The starting design is a 78-residue helical minibinder set against a CENP-V/GFA domain-containing protein from Agaricomycetes.

Target sequence: MSTPLKGSCYCKSVTYAVSGAPVLSAFCHCTQCQRLAASPFVHTIHFEGSAVVWTHSEPHDDRLDTFVNPIKPWKTRYRCKNCGVCVASRNSKTGSCSVWGATLERDEDGKIKAWDVVKPTAHIFYGTRMLEVNDELGKWEGYEGKSNRVA

Starting binder sequence: GELNLDEFSPDELARIRLLQKFFLDGDFDDEEEEAEKGMSSKQKAKKKAKIRKSPSFQAFLRRQIRNYRAYKRLARQQ

In silico complex, binder last:
């Protein structure tokens, strides 16, 4: 099967493929994302859950560790046992799967392959931003299209 | 901004309906779930109907369709 999108953790022990377009792609500035990634914001890309599959060899728990915050028992986060990078999450209520755009495969110039498929359409949860981002994307208090615009 | 449904293929219209279901019919947003605590089913349904018709949500759907079109082009190349 030809799969147009691929990604991995930092050390390449964990790999995945995506067969679909995003249901959401955004730069998320929420404090949870900031803590999880130790970063000002993350590029979060959500897909139908069946679109994202692991491509590294089984058994998966040789390479993958899972984490559930008890406050949000429906969200499982997946990280590499070797390098610690969190690559994906699954939401058992919605059946969706997210990946972080920074884990996507790069071309020879270091750019994300198929950017037009995955590029963000907004900044979300912008109220807790660590910096102003002066781009053309809309800035929203919560999710794009379902909350108030900030800027 | 209301979506012009004539500008979309049947395949793209099916995608739009999938996006609407994901965002409006499911518990997609944990933060929204907290804000909706104590709301009746009728109140939740009215909020969702208002969002569904809003220009902001319709513009969001159009932006997702652009990414979907890019995916379809990539898939056709291989």
């Amino acid at each position: 099967m030809s799969t147009p999108l691929k990604g991995s953790c930092y050390c390449k022990s964990v790999t995945y493929a995506v067969s679909g377009a995003p249901v959401l792609s955004a730069f998320c500035h929420c404090t949870q994302c900031q803590r999880l990634a130790a970063s000002p914001f993350v590029h979060t890309i959500h897909f139908e859950g069946s679109a994202v599959v692991w491509t590294h060899s089984e058994p998966h728990d040789d390479r993958l560790d899972t984490f559930v915050n008890p406050i949000k028992p429906w969200k499982t986060r997946y990280r590499c046992k070797n390098c610690g990078v969190c690559v994906a999450s699954r939401n058992s209520k919605t059946g969706s799967c997210s990946v972080w755009g920074a884990t996507l495969e790069r071309d020879e110039d270091g750019k994300i392959k198929a950017w037009d498929v995955v590029k963000p359409t907004a900044h979300i949860f912008y109220g807790t931003r660590m910096l102003e981002v002066n781009d053309e994307l809309g800035k929203w208090e919560g999710y794009e299209g379902k909350s108030n615009r900030v800027a | 901004g209301e979506l012009n449904l004539d500008e979309f293929s049947p395949d793209e219209l099916a995608r739009i309906r999938l996006l609407q279901k994901f965002f409006l019919d499911g518990d997609f947003d944990d933060e929204e779930e907290e804000a909706e605590k104590g709301m009746s089913s009728k109140q939740k349904a009215k909020k969702k109907a208002k969002i569904r018709k809003s220009p902001s949500f319709q513009a969001f759907l159009r932006r997702q369709i652009r990414n979907y079109r890019a995916y379809k082009r990539l898939a056709r190349q291989q």

The binder's first helix lies over target residues Ala21 to Leu24 and reaches Glu48. The following loop and second helix meet the target's Phe125, Tyr143 and several lysines, while the fourth helix runs from target Trp140 and Glu144 past Thr121 to Val117 and Gly20. All structures and effects described here are computed predictions, judged at the interface, rather than measurements.

## Trial 1: Position 15

Is the Arg15→Gln variant worth pursuing for binding? Not for binding, which is predicted to be about unchanged. In the first helix, arginine forms a salt bridge with target Glu48 and hydrogen bonds to the backbone of target Ala21 and Pro22. The shorter, neutral glutamine only grazes the latter pair, so these bonds appear dispensable. The starting design remains the parent sequence, on which each edit is made until a variant improves on it.

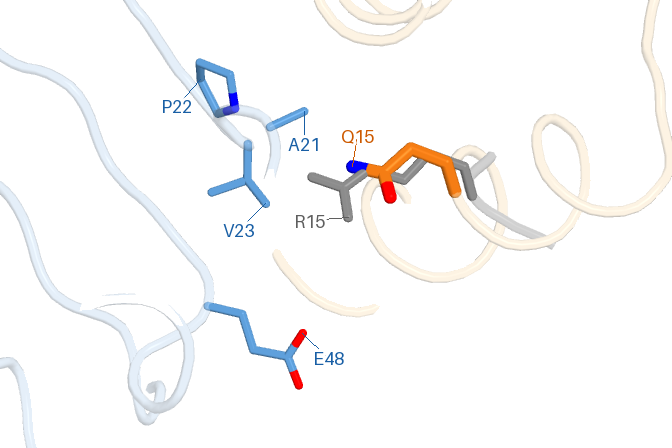
Arg15→Gln, with the old side chain gray, the new one orange, and target Ala21, Pro22, Val23 and Glu48 blue. Only one of the repeated predictions is pictured each time, with dashes for its possible hydrogen bonds; the discussion ignores those that don't recur across predictions.

## Trial 2: Position 31

Does Glu31→Lys make the binder bind the target better? No, predicted binding stays about the same. Either side chain rests against target Phe125 from the second helix, suggesting that the sign of the charge matters little here.

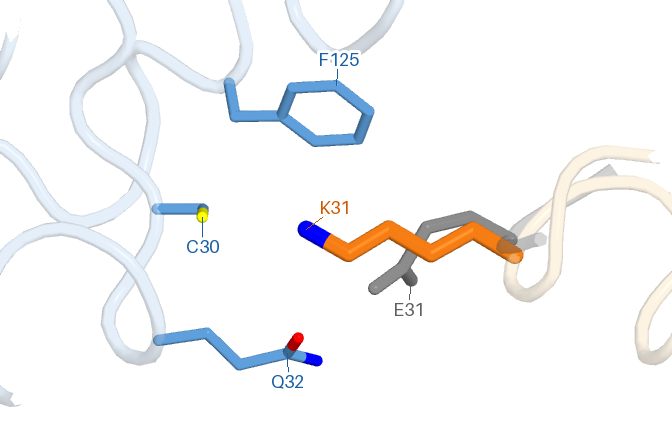
Glu31→Lys beside target Cys30, Gln32 and Phe125.

## Trial 3: Position 18

Would Leu18→Val improve, impair or maintain binding? It is predicted to maintain it. Leucine in the first helix leans on target Glu48, which the shorter valine scarcely reaches. That contact seems to contribute little.

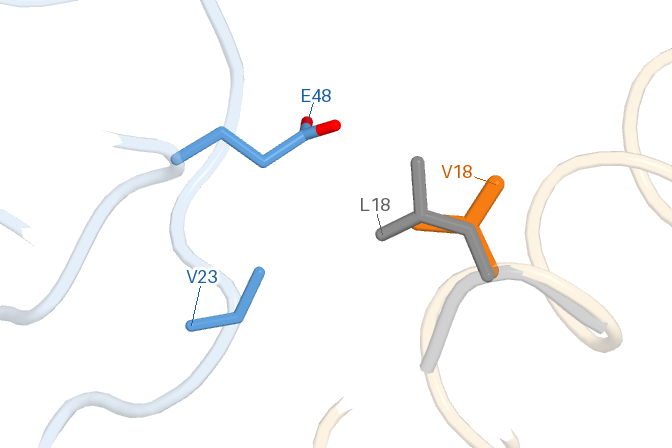
Leu18→Val near target Val23 and Glu48.

## Trial 4: Positions 27 and 60

Is the variant combining Asp27→Met and Phe60→Met worth pursuing? Yes, it is predicted to bind better. In the binder's loop, Asp27 only brushes target Asn91, Lys93 and Thr94, whereas Met27 lies against Thr94 and makes backbone hydrogen bonds to Thr94 and Ser96. In the fourth helix, Met60 keeps phenylalanine's contact with target Glu144 but loses target Leu24.

Nearby, binder Gln64 gains a hydrogen bond to target Glu144, while binder Glu32 loses its salt bridge to target Lys146. An uncharged side chain may help the loop settle, but neither edit can be credited alone. Both enter the parent sequence.

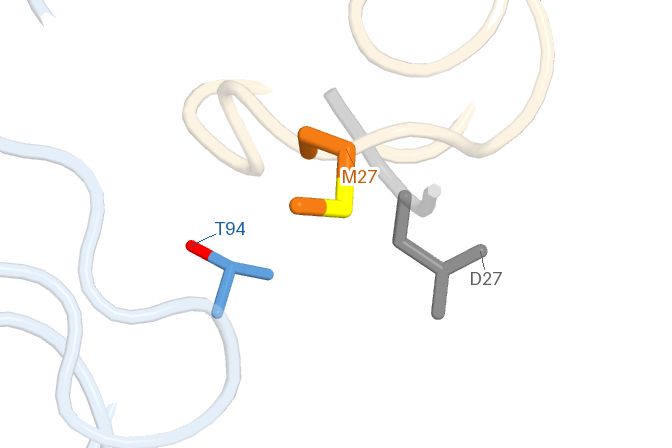
Asp27→Met beside target Thr94, with the old binder laid onto the new pose.

## Trial 5: Positions 57 and 71

Do Phe57→Leu and Tyr71→Lys together improve binding? No, predicted binding is far worse, and both are discarded. In the parent sequence's fourth helix, Phe57 covers target Gly145, and Tyr71 nestles against target Gly20, Ala21 and Val117 while hydrogen bonding to the Gly20 backbone. The variant cannot be placed reliably on the target, so its contacts are unknown. Flat rings may suit the exposed backbone around these glycines, though either edit or both could cause the loss.

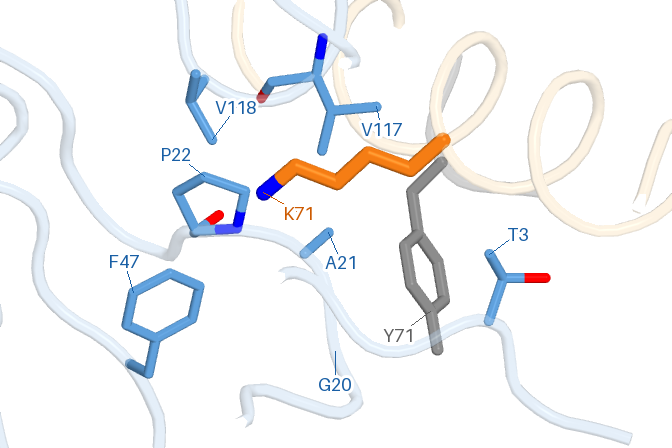
Tyr71→Lys laid onto the earlier design's pose, among target residues including Gly20, Ala21, Pro22 and Val117.

## Trial 6: Position 64

Is Gln64→Arg likely to improve, impair or maintain binding? It is predicted to impair it, so glutamine stays. From the fourth helix, glutamine hydrogen bonds to target Thr121 and Glu144. Arginine keeps Thr121 but loses the bond to Glu144 despite their opposite charges, and binder Asn67 loses its bond to the backbone of target Lys119. The longer side chain probably fits this polar network poorly.

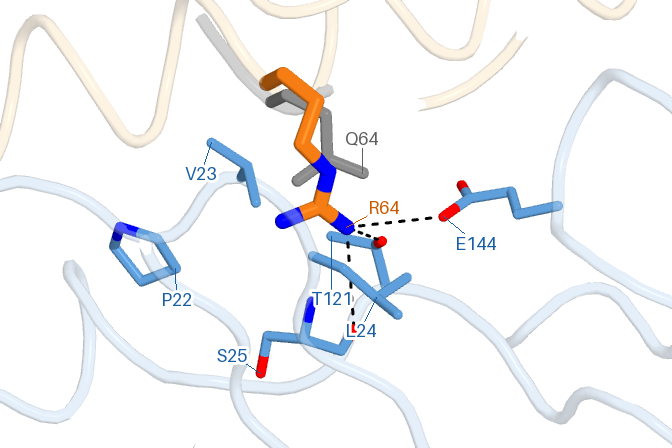
Gln64→Arg among target residues including Leu24, Ser25, Thr121 and Glu144.

## Trial 7: Position 23

Is Phe23→Met worth pursuing? Not for binding, which is about level in the prediction. Methionine preserves this first-helix position's contact with target Leu24 and its backbone hydrogen bond to target Lys146, but lacks the ring's packing against that lysine. Binder Met27 lets go of target Thr94 and Ser96, while binder Asp30 gains a salt bridge to target Lys72, perhaps in compensation.

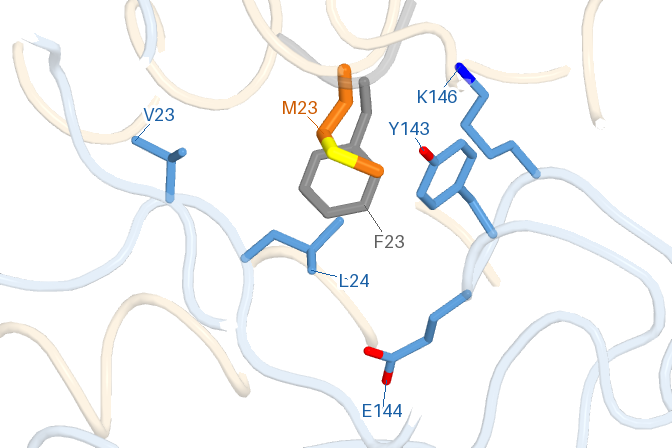
Phe23→Met with target Val23, Leu24, Tyr143, Glu144 and Lys146.

## Trial 8: Position 28

Does Phe28→His strengthen binding? No, computed binding stays about the same. The loop phenylalanine touches target Val23, Leu24, His46 and Tyr143, while the more polar histidine merely skims Tyr143. Binder Met27 gains contact with that tyrosine, so the loop may adjust enough to absorb the loss.

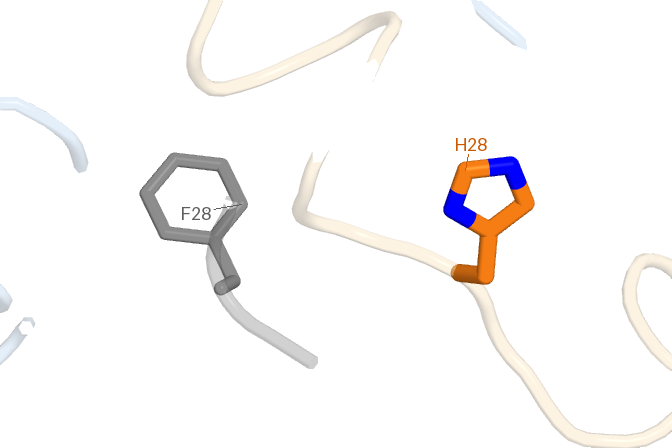
Phe28→His, with the old binder laid onto the new pose and no target residue close enough to draw.

## Trial 9: Position 68

Would Tyr68→Met improve, impair or maintain binding? It is predicted to impair it greatly, so tyrosine stays. Both side chains meet target Ala21 from the fourth helix, so that contact does not explain the drop. Elsewhere some contacts form, but binder Arg15 loses its bond to the target Pro22 backbone and binder Phe22 leaves target Glu48. The rigid ring may seat the binder in a way flexible methionine cannot.

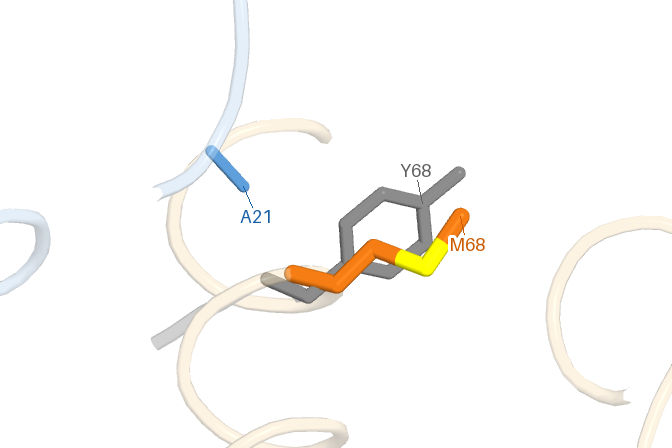
Tyr68→Met beside target Ala21.

## Trial 10: Positions 75 and 78

Is pairing Ala75→Asn with Gln78→His worthwhile? Not for binding, where the prediction hardly moves. The original residues, near the binder's C-terminus, only graze target Met1 and Thr3. Asn75 now rests on target Ser2, and His78 touches and hydrogen bonds to target Thr3. Chain ends are often mobile, which may be why these contacts bring no clear gain.

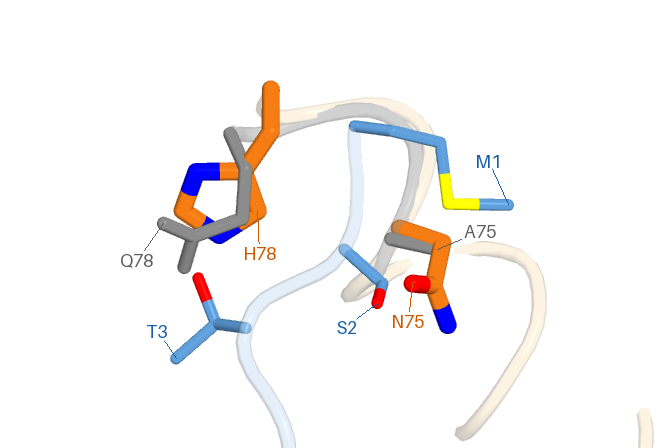
Ala75→Asn and Gln78→His with target Met1, Ser2 and Thr3.

## Trial 11: Position 28

Does Phe28→Glu make the binder bind better? No, predicted binding remains about the same. Like histidine, glutamate gives up the ring's broad packing and only brushes target Tyr143, which binder Met27 again picks up. Even a charge is tolerated, suggesting that this loop position matters less than its contacts imply.

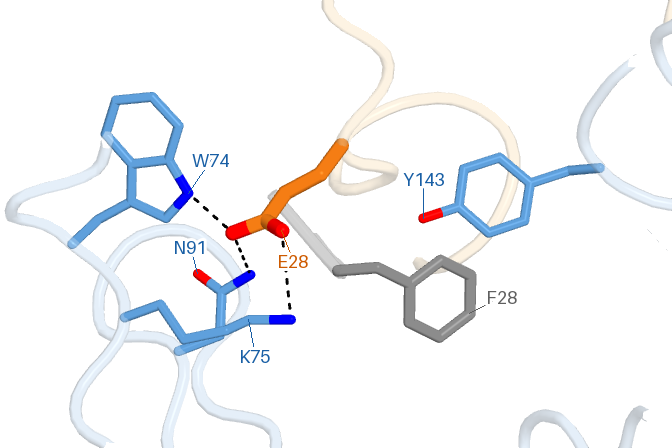
Phe28→Glu near target Trp74, Lys75, Asn91 and Tyr143, with the old binder laid onto the new pose.

## Trial 12: Position 19

Should Leu19→Arg improve, impair or maintain binding? It is expected to impair it severely, so leucine stays. Both residues reach target Val23 from the first helix, but arginine brings length and charge to a nonpolar spot, a probable source of the penalty. Binder Arg15 also loses its bond to the target Pro22 backbone, and binder Phe22 parts from target Glu48.

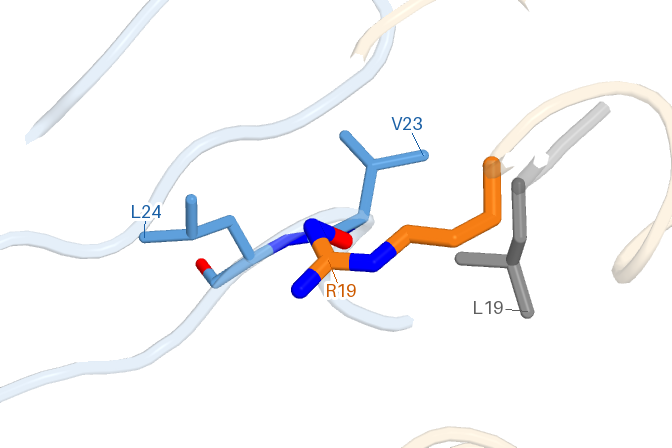
Leu19→Arg beside target Val23 and Leu24.

## Trial 13: Position 29

Is the Asp29→Ser variant worth pursuing? Yes, it is predicted to bind better, and the edit joins the parent sequence. The loop aspartate forms a salt bridge with target Lys75, whereas serine tucks against target Phe125 and Tyr143. A small, neutral residue plausibly suits these aromatic neighbours better.

The gain may also come from shifts around it. Binder Met27 trades its backbone hydrogen bond with target Thr94 for one with target Lys146 and meets Tyr143, while binder Asp30 gains a salt bridge to target Lys72.

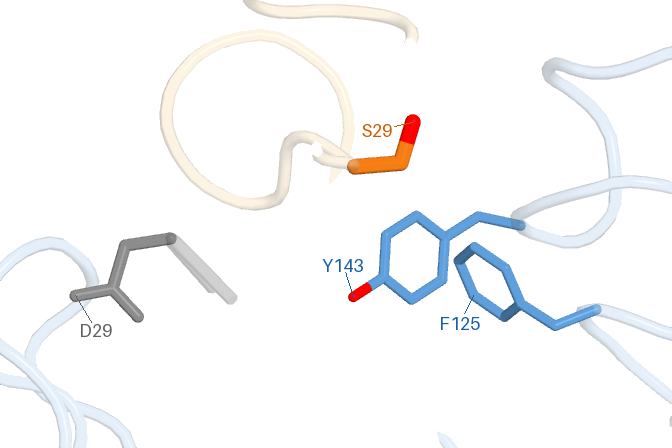
Asp29→Ser with target Phe125 and Tyr143, the old binder laid onto the new pose.

## Trial 14: Position 75

Does Ala75→Val tighten binding? No, modelled binding stays about the same. Alanine, late in the fourth helix, has no lasting contact with the target, and valine's extra bulk only just reaches target Pro4.

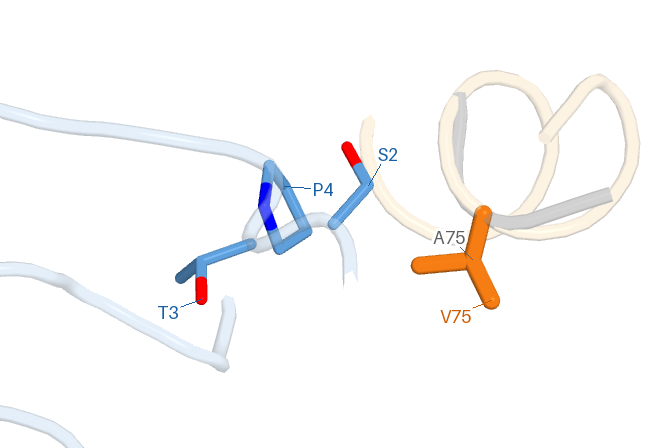
Ala75→Val near target Ser2, Thr3 and Pro4.

## Trial 15: Position 19

Would Leu19→Val improve, impair or maintain binding? It is predicted to maintain it. Valine keeps leucine's contact with target Val23, which binder Leu18 now touches too. Set beside the arginine result, this suggests that nonpolar character matters more here than leucine's exact shape.

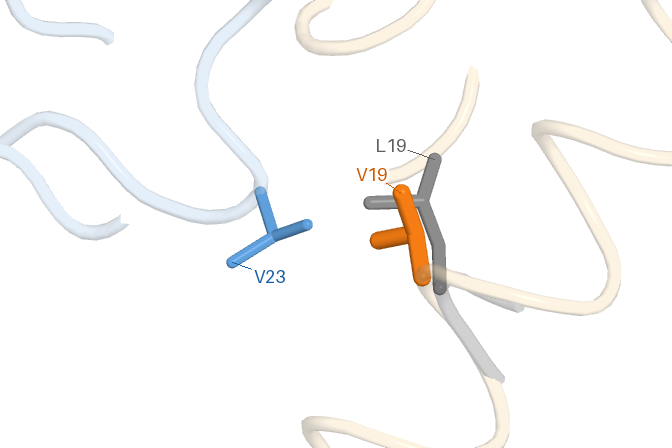
Leu19→Val beside target Val23.

## Trial 16: Position 36

Is Glu36→Leu worth pursuing? Not for binding, which is computed to be essentially unchanged. Neither the charged nor the nonpolar side chain makes a steady contact from this second-helix position, which appears to lie outside the interface.

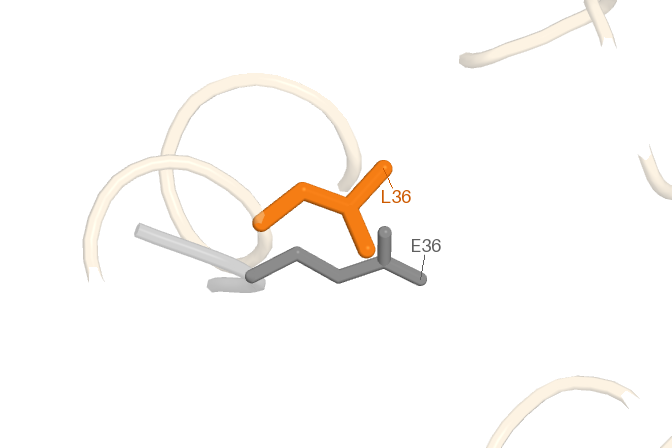
Glu36→Leu, with no target residue close enough to draw.

## The resulting design

The best design carries Asp27→Met, Asp29→Ser and Phe60→Met. It is predicted to bind far better than the start, with a confidently modelled interface.

Final binder sequence: GELNLDEFSPDELARIRLLQKFFLDGMFSDEEEEAEKGMSSKQKAKKKAKIRKSPSFQAMLRRQIRNYRAYKRLARQQ

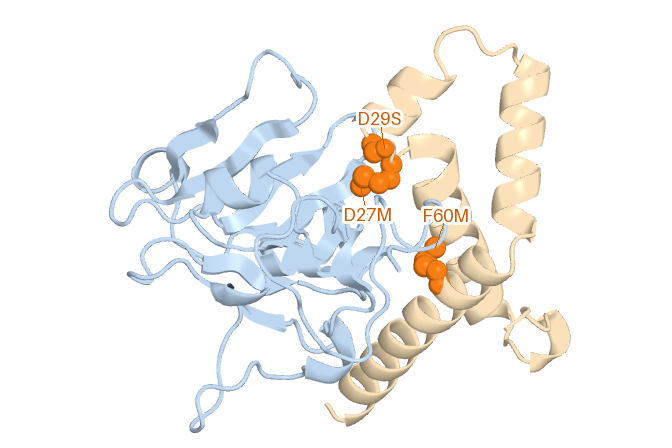
The whole final complex, with the target pale blue, the binder pale orange, and the side chains changed by Asp27→Met, Asp29→Ser and Phe60→Met as orange spheres.

## What this target wants

In the binder's first helix, the predictions favor nonpolar side chains over target Val23 and Leu24: leucine or valine at position 19, and phenylalanine or methionine at 23. In the loop, they favor a small, neutral Ser29 against target Phe125 and Tyr143, along with Met27, whose benefit is seen only together with Met60.

In the fourth helix, they favor Gln64 bridging target Thr121 and Glu144, and the ring of Tyr68 on target Ala21. Binder Phe57 and Tyr71, tested only as a pair, are best left aromatic against target Gly145 and Gly20.

The edits tried at binder positions 15, 18, 28, 31, 36, 75 and 78 make little predicted difference. Those to avoid, by the same predictions, are arginine at 19 or 64, methionine at 68, and leucine at 57 combined with lysine at 71.